The target is cell division protein ZapA from Gemmatimonadota.

Target sequence: MSGPKHSTKITICGEDYTIRSDVPPEHTKAVAAHVDNTIRQVMSNSTVTESHKAAILAALSITDELFRERADRDELAGSMQSLSSELRRWLPPGKRGEK

Starting minibinder: HGLFFDSASDLLAYIFRRRRRRRRRKRRIMRRLRRYYRAKLKRAAARVVYLDRLGGGADREIQRILRYFERLLRAALRALEAVVAAPL

Backbone model:
Amino acid sequence: MSGPKHSTKITICGEDYTIRSDVPPEHTKAVAAHVDNTIRQVMSNSTVTESHKAAILAALSITDELFRERADRDELAGSMQSLSSELRRWLPPGKRGEK
Amino acid sequence: HGLFFDSASDLLAYIFRRRRRRRRRKRRIMRRLRRYYRAKLKRAAARVVYLDRLGGGADREIQRILRYFERLLRAALRALEAVVAAPL
Repeated sequence: MSGPKHSTKITICGEDYTIRSDVPPEHTKAVAAHVDNTIRQVMSNSTVTESHKAAILAALSITDELFRERADRDELAGSMQSLSSELRRWLPPGKRGEK
Repeated sequence: HGLFFDSASDLLAYIFRRRRRRRRRKRRIMRRLRRYYRAKLKRAAARVVYLDRLGGGADREIQRILRYFERLLRAALRALEAVVAAPL
């Protein structure tokens, strides 16, 4: 509905698609390349020959990667906040910041 | 030439297990780094508290320790971010 309109042609496993979105074409092409690479890894490293099975496995692998990266970032954010709040409590009030 | 799997299930299990092991290693490294820097930051804070209670004549030393404290905190954050960014 809103934002810049882009129509981007991509290729995944030899098949062409046109994707409409509000993100720059470079982003859409990078997403497509990552999906394509993942599907090709599944097909080259296993007996999976059906492209729809390879695509499902690629989606599972990509989703697992996404959830693990989210968990890592959440853990980092939590660690930083915990450390920061502990350190502020350790310093004298006049040394934390003053009006 | 690389690893080959007879079934899709075996391939997924291998991928998920390898990523789980790598994530456990990352978490262990992050805990060790946090513990290391927390100890150093706590000692720096304790020295500021001690000098502050002594009173005048120590302001320059306190400011030097606070600058070290800030540098050390930034180093801690950079080290933790590097572990998170490392490839799985």

All structures and binding outcomes here were predicted by computation, and none was measured.

## Trial 1: A8W

With A8W, computed binding went down, so the starting design remained the parent. The binder's A8, in its first helix, had rested against target L57. The variant could not be placed reliably, but a plausible reading is that a spot suited to a methyl group had no room for an indole ring.

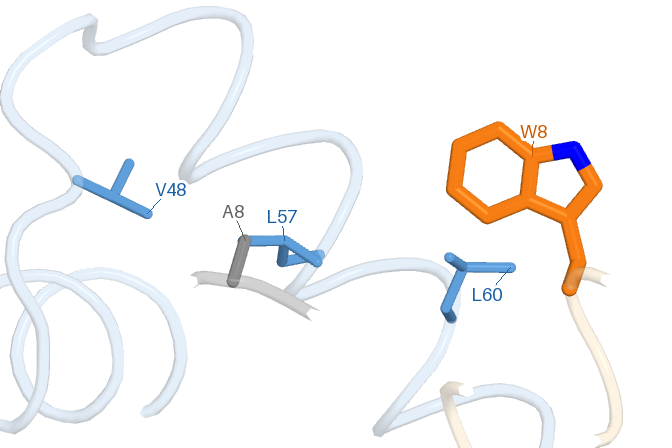
A8W laid onto the parent's pose, with the old side chain gray, the new one orange and target V48, L57 and L60 blue. In every panel, a dashed line is a polar contact in that particular model; the text goes by what most predictions agree on, which may be fewer bonds.

## Trial 2: V48N+D52W

V48N+D52W scored far below the parent and was dropped. At the far end of helix 1, binder V48 had touched target L91 and P92, while binder D52 lay against that proline and formed a salt bridge with target K95. No dependable complex emerged. Putting an amide on a nonpolar patch and removing a charge pair could each have been costly.

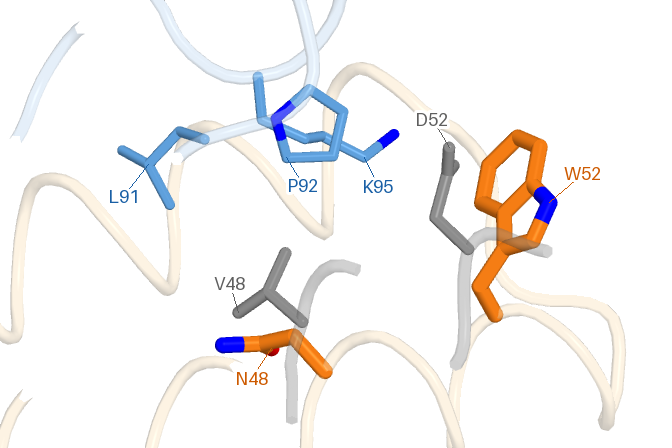
V48N+D52W superimposed on the parent's pose, beside target L91, P92 and K95.

## Trial 3: R34K

R34K left computed binding essentially unchanged. Midway along binder helix 1, the arginine had only grazed target S79 and S82, whereas the lysine hydrogen-bonded to S79. Such a bond may gain little over bonding to water. The parent kept its arginine.

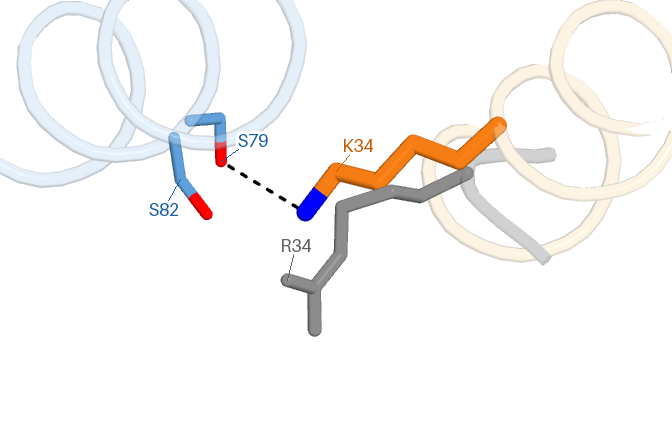
R34K beside target S79 and S82.

## Trial 4: R38W+E81F

The modelled interface deteriorated with R38W+E81F, and neither change was kept. Binder R38 had lain across target L83 and W90 and paired with E86, while binder E81, in helix 2, touched target L76. Arginine suits such a mixed site, offering both a hydrocarbon stem and a charged tip. Tryptophan cannot replace the salt bridge, though with two changes and an uncertain pose the cause stayed open.

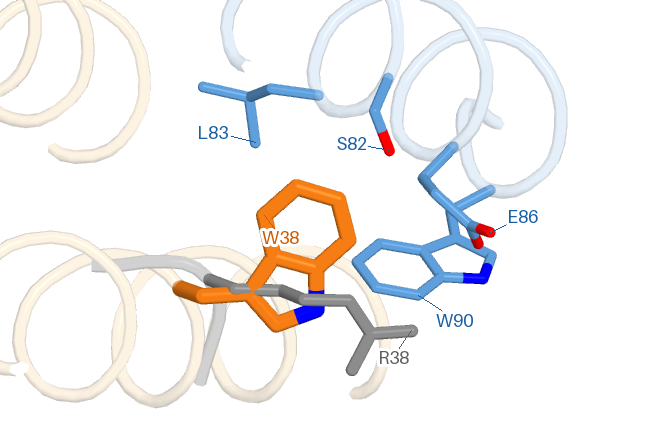
R38W among target S82, L83, E86 and W90.

## Trial 5: L3V+F5H

L3V+F5H scored about level with the parent, which stayed in place. In the binder's N-terminal loop, leucine and valine alike only brushed target N45. Binder H5 retained the phenylalanine's main-chain hydrogen bond to N45 and added some packing against it. A bond between backbones needs no particular side chain, which probably explains the tolerance.

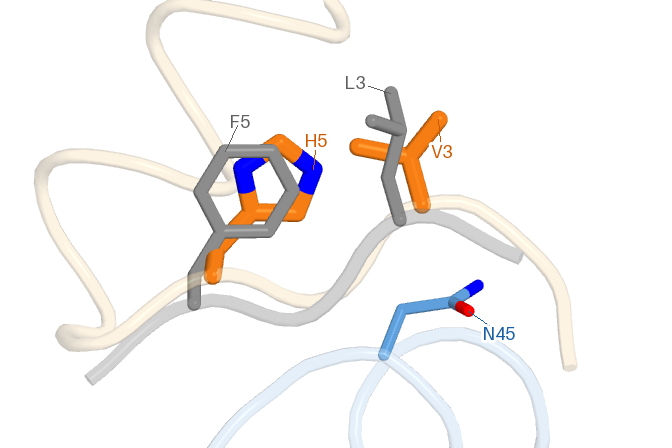
L3V+F5H next to target N45.

## Trial 6: F4Q

Computed binding held steady with F4Q, and the change was not adopted. The binder's F4 ring had covered target N45, S46 and T47. Glutamine stayed against N45 and hydrogen-bonded to the S46 backbone. On this polar stretch of the target, that seems to have been an even trade.

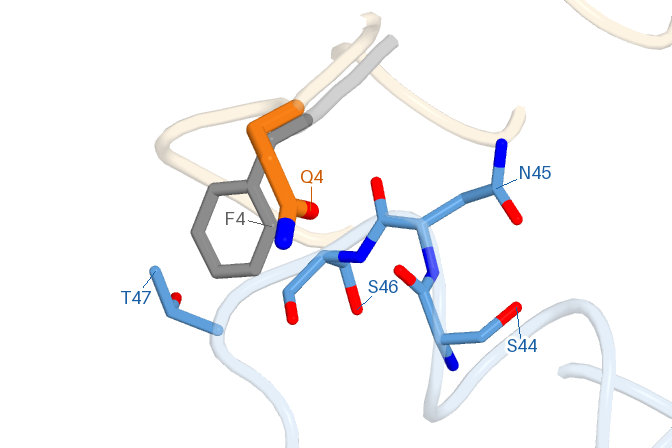
F4Q alongside target S44, N45, S46 and T47.

## Trial 7: R23K+A45Y

R23K+A45Y was expected to reduce affinity sharply and was discarded. In helix 1, binder R23 had formed salt bridges with target D72 and E75, and binder A45 had sat against target W90. The variant had no trustworthy placement. Lysine preserves the charge, whereas tyrosine adds considerable bulk, so crowding at W90 is a reasonable suspicion, but neither change was tested alone.

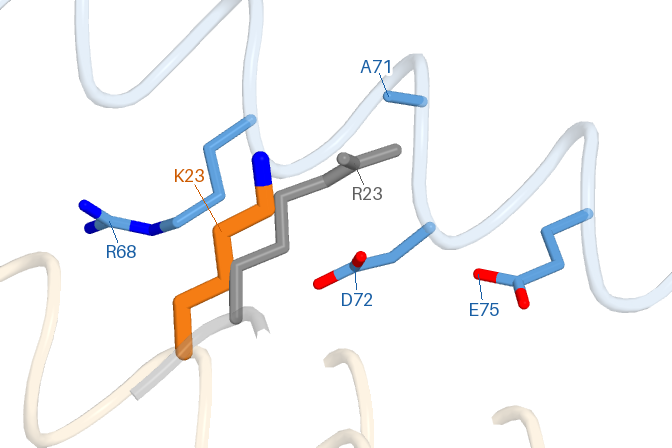
R23K with target R68, A71, D72 and E75.

## Trial 8: K42Y+V84R

The parent scored above K42Y+V84R and was retained. Binder K42 had leaned on target W90, and binder V84, late in helix 2, on target D72 and L76. The new contacts could not be established. Arginine might seem a good partner for D72, but it could also have disturbed the compact packing against L76, and tyrosine may have fitted W90 less easily than a flexible lysine.

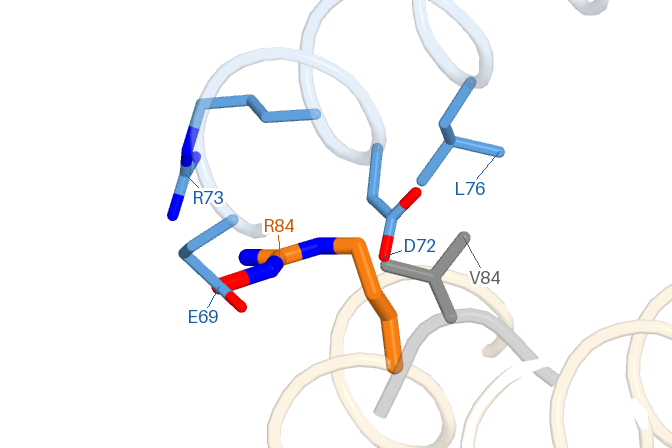
V84R near target E69, D72, R73 and L76.

## Trial 9: D6N+R19E

Computed binding fell with D6N+R19E, so the pair was set aside. Binder D6 had made a backbone-mediated hydrogen bond with target T47. Binder R19 had hydrogen-bonded to target S61, paired with D64 and rested against E65 and R68. No reliable pose was found, but repulsion between the new glutamate and the target's acidic D64 and E65 is a natural explanation. A contribution from D6N cannot be excluded.

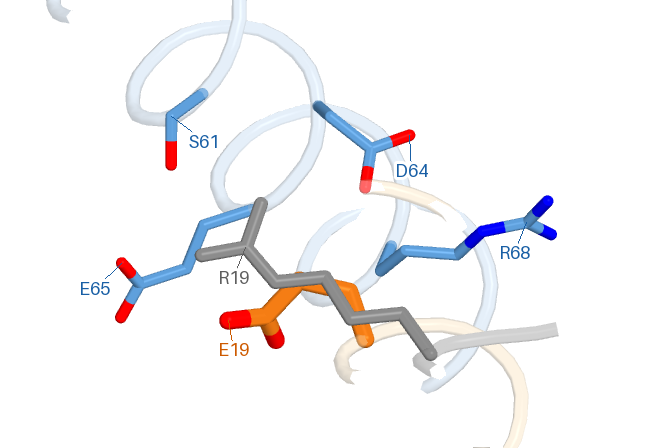
R19E facing target S61, D64, E65 and R68.

## Trial 10: R23Q

R23Q greatly improved the modelled interface, and this variant became the parent. Binder residue 23 gave up its salt bridges to target D72 and E75. The glutamine instead lay against target R68 and hydrogen-bonded to its backbone, its side chain and D72. Elsewhere, binder R27 gained a salt bridge to target D72, and binder M30 and R38 gained packing against target E75 and E86, respectively.

An amide both donates and accepts hydrogen bonds, so it can link a basic residue to an acidic one. Removing a positive charge from this arginine-rich helix may also have eased its approach to target R68.

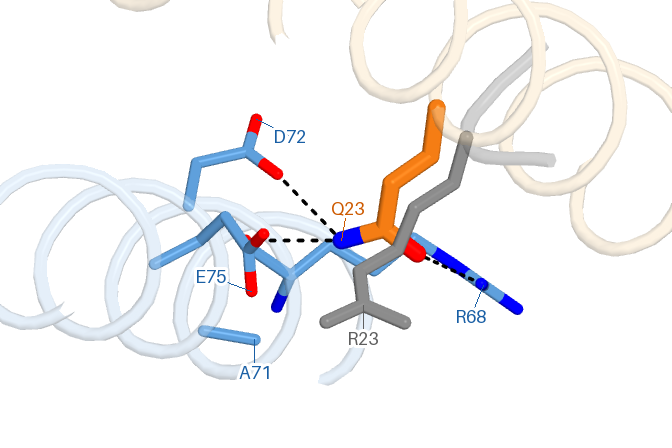
R23Q amid target R68, A71, D72 and E75.

## Trial 11: F4L+L11G

F4L+L11G scored below the new parent and went no further. Binder residue 4 moved from target N45, S46 and T47 to V48 and K53. Binder L11 had packed against target V42, whereas glycine made a main-chain hydrogen bond to target N45. Binder F5, L12 and I15 picked up contacts with target K53, S61 and Q41, respectively. This rearrangement may not have repaid the lost leucine packing or glycine's tendency to loosen a helix, although the two changes were not separated.

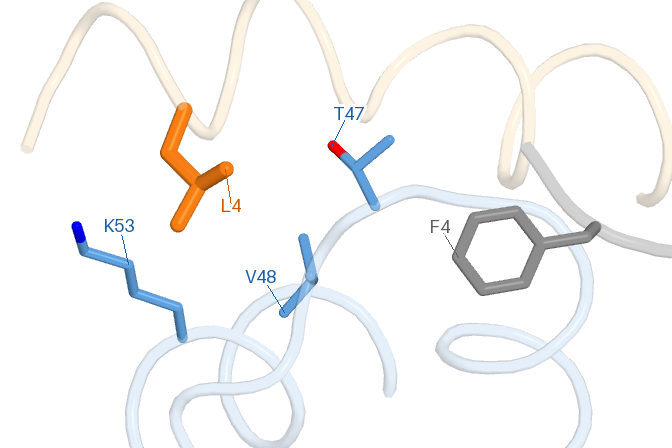
F4L with target T47, V48 and K53, the old binder laid onto the new pose.

## Trial 12: R38V+L88G

Computed binding dropped steeply with R38V+L88G, leaving the parent as it was. Binder R38 had spanned target L83, E86 and W90, and the binder's terminal L88 had touched target R68. The variant's placement was uncertain, but valine has neither the reach nor the charge to pair with E86, and glycine has no side chain to offer R68. Both replacements of binder R38 fared poorly, though each came with a second change.

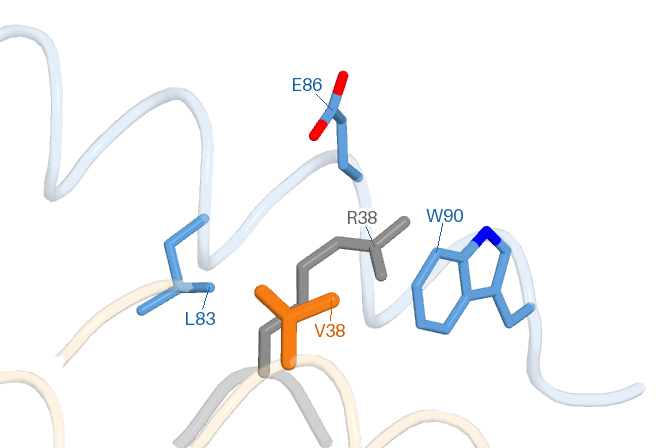
R38V opposite target L83, E86 and W90.

## Trial 13: F16H+L88R

The modelled interface deteriorated badly with F16H+L88R, which was rejected. Binder F16 had packed against target D64 and made a backbone-mediated hydrogen bond with R68. Histidine touched both but lacked that bond. The binder's new R88 had no lasting contact, perhaps because target R68 repelled it.

The disturbance spread along helix 1. Binder R19 lost its salt bridge to target D64 and its bond to the S61 backbone, and binder Q23 lost its bond to the target R68 backbone. One or both of the original hydrophobic residues probably helped hold this polar network in register.

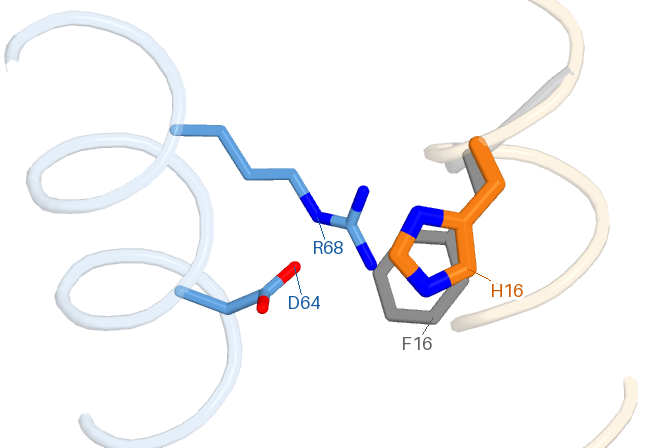
F16H by target D64 and R68, with the old binder superimposed on the new pose.

## Trial 14: L41K

L41K alone scored far below the parent and was not kept. Binder L41, in helix 1, had nestled against target L83 and L87. No convincing pose emerged for the lysine variant. Most likely, its charged tip would have had to shed water to enter this leucine patch, at a steep cost.

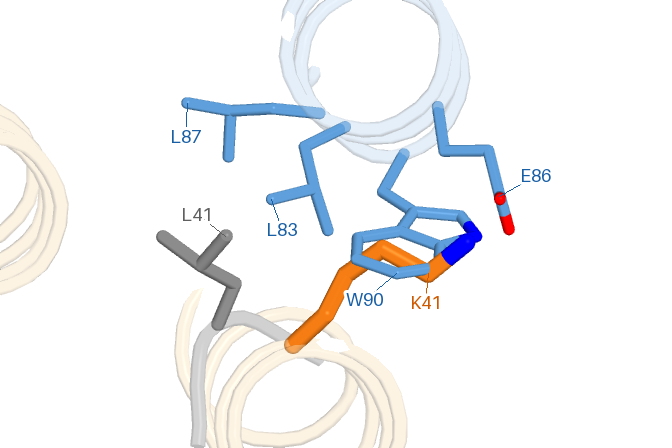
L41K overlaid on the parent's pose, with target L83, E86, L87 and W90.

## Trial 15: Q23H+K42V

A large loss of affinity was predicted for Q23H+K42V, and the parent stood. Binder H23 still hydrogen-bonded to target D72 but lost the glutamine's hold on target R68, while binder V42 touched target W90 as the lysine had. Binder R27 lost its salt bridge to target D72, and binder R19 and R38 lost packing against target R68 and E86, respectively.

New salt bridges, from binder R19 to target E65 and binder E70 to target R88, did not compensate, nor did a main-chain bond from binder F5 to target T47. This suggests that position 23 needs glutamine's reach and geometry as well as its neutrality, though K42V may share responsibility.

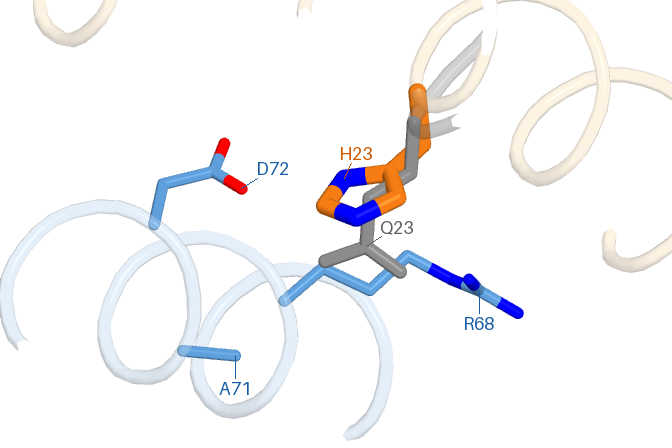
Q23H near target R68, A71 and D72.

## Trial 16: R20A+F69A

With R20A+F69A, computed binding went up, and both changes were carried forward. Binder residue 20 only skimmed target R68 before and after. In helix 2, binder F69 had packed against target L87 and L91, whereas alanine scarcely reached L87. Binder V84 gained a contact with target R73.

These contacts do not readily explain the gain. Binder R20 had been close to target R68 in the starting design, so its removal may have relieved repulsion. Losing the ring might also have let the helices settle differently, and neither change can be credited alone.

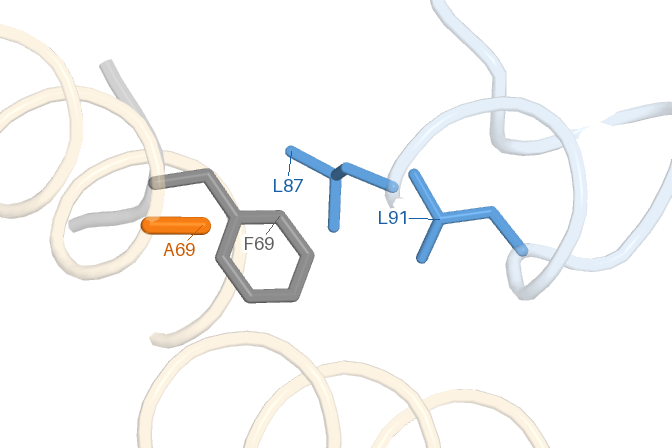
F69A beside target L87 and L91.

## The resulting design

The best design carried R20A+R23Q+F69A, and its computed binding was far above that of the start.

Final sequence: HGLFFDSASDLLAYIFRRRARRQRRKRRIMRRLRRYYRAKLKRAAARVVYLDRLGGGADREIQRILRYAERLLRAALRALEAVVAAPL

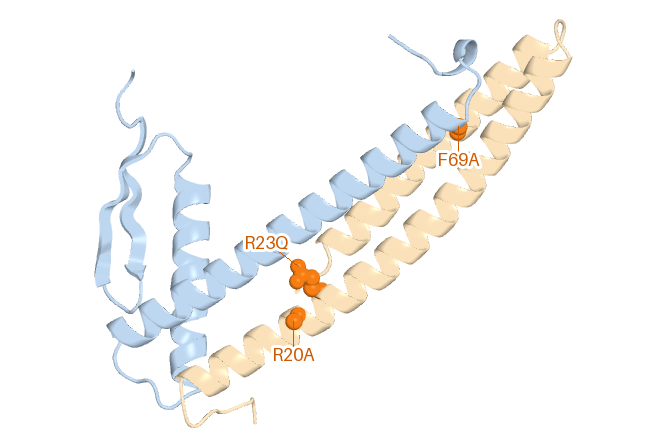
The final complex, with the target pale blue, the binder pale orange and the side chains of R20A+R23Q+F69A as orange spheres.

## What this target wants

Along the target's polar stretch from S61 to E75, the predictions favor charge matched residue by residue. That means arginine at binder position 19 for target D64, basic residues at binder 26 and 27 for target D72, and glutamine at binder 23 to link target R68 and D72. Extra positive charge near R68 appears unhelpful, as does an acid facing D64.

Farther along, they favor a hydrophobic residue at binder 41, where lysine was very costly against target L83 and L87. Paired changes suggest, less firmly, keeping the binder's R38 for target E86, its small A45 against target W90, and its nonpolar V48 and acidic D52 for target P92 and K95. The same caution applies to the binder's hydrophobic L11, F16, V84 and L88.

Bulk is best avoided at binder position 8, and alanines were preferred at 20 and 69 when introduced together. Binder positions 3, 4, 5 and 34 tolerated the changes tried, with no predicted gain.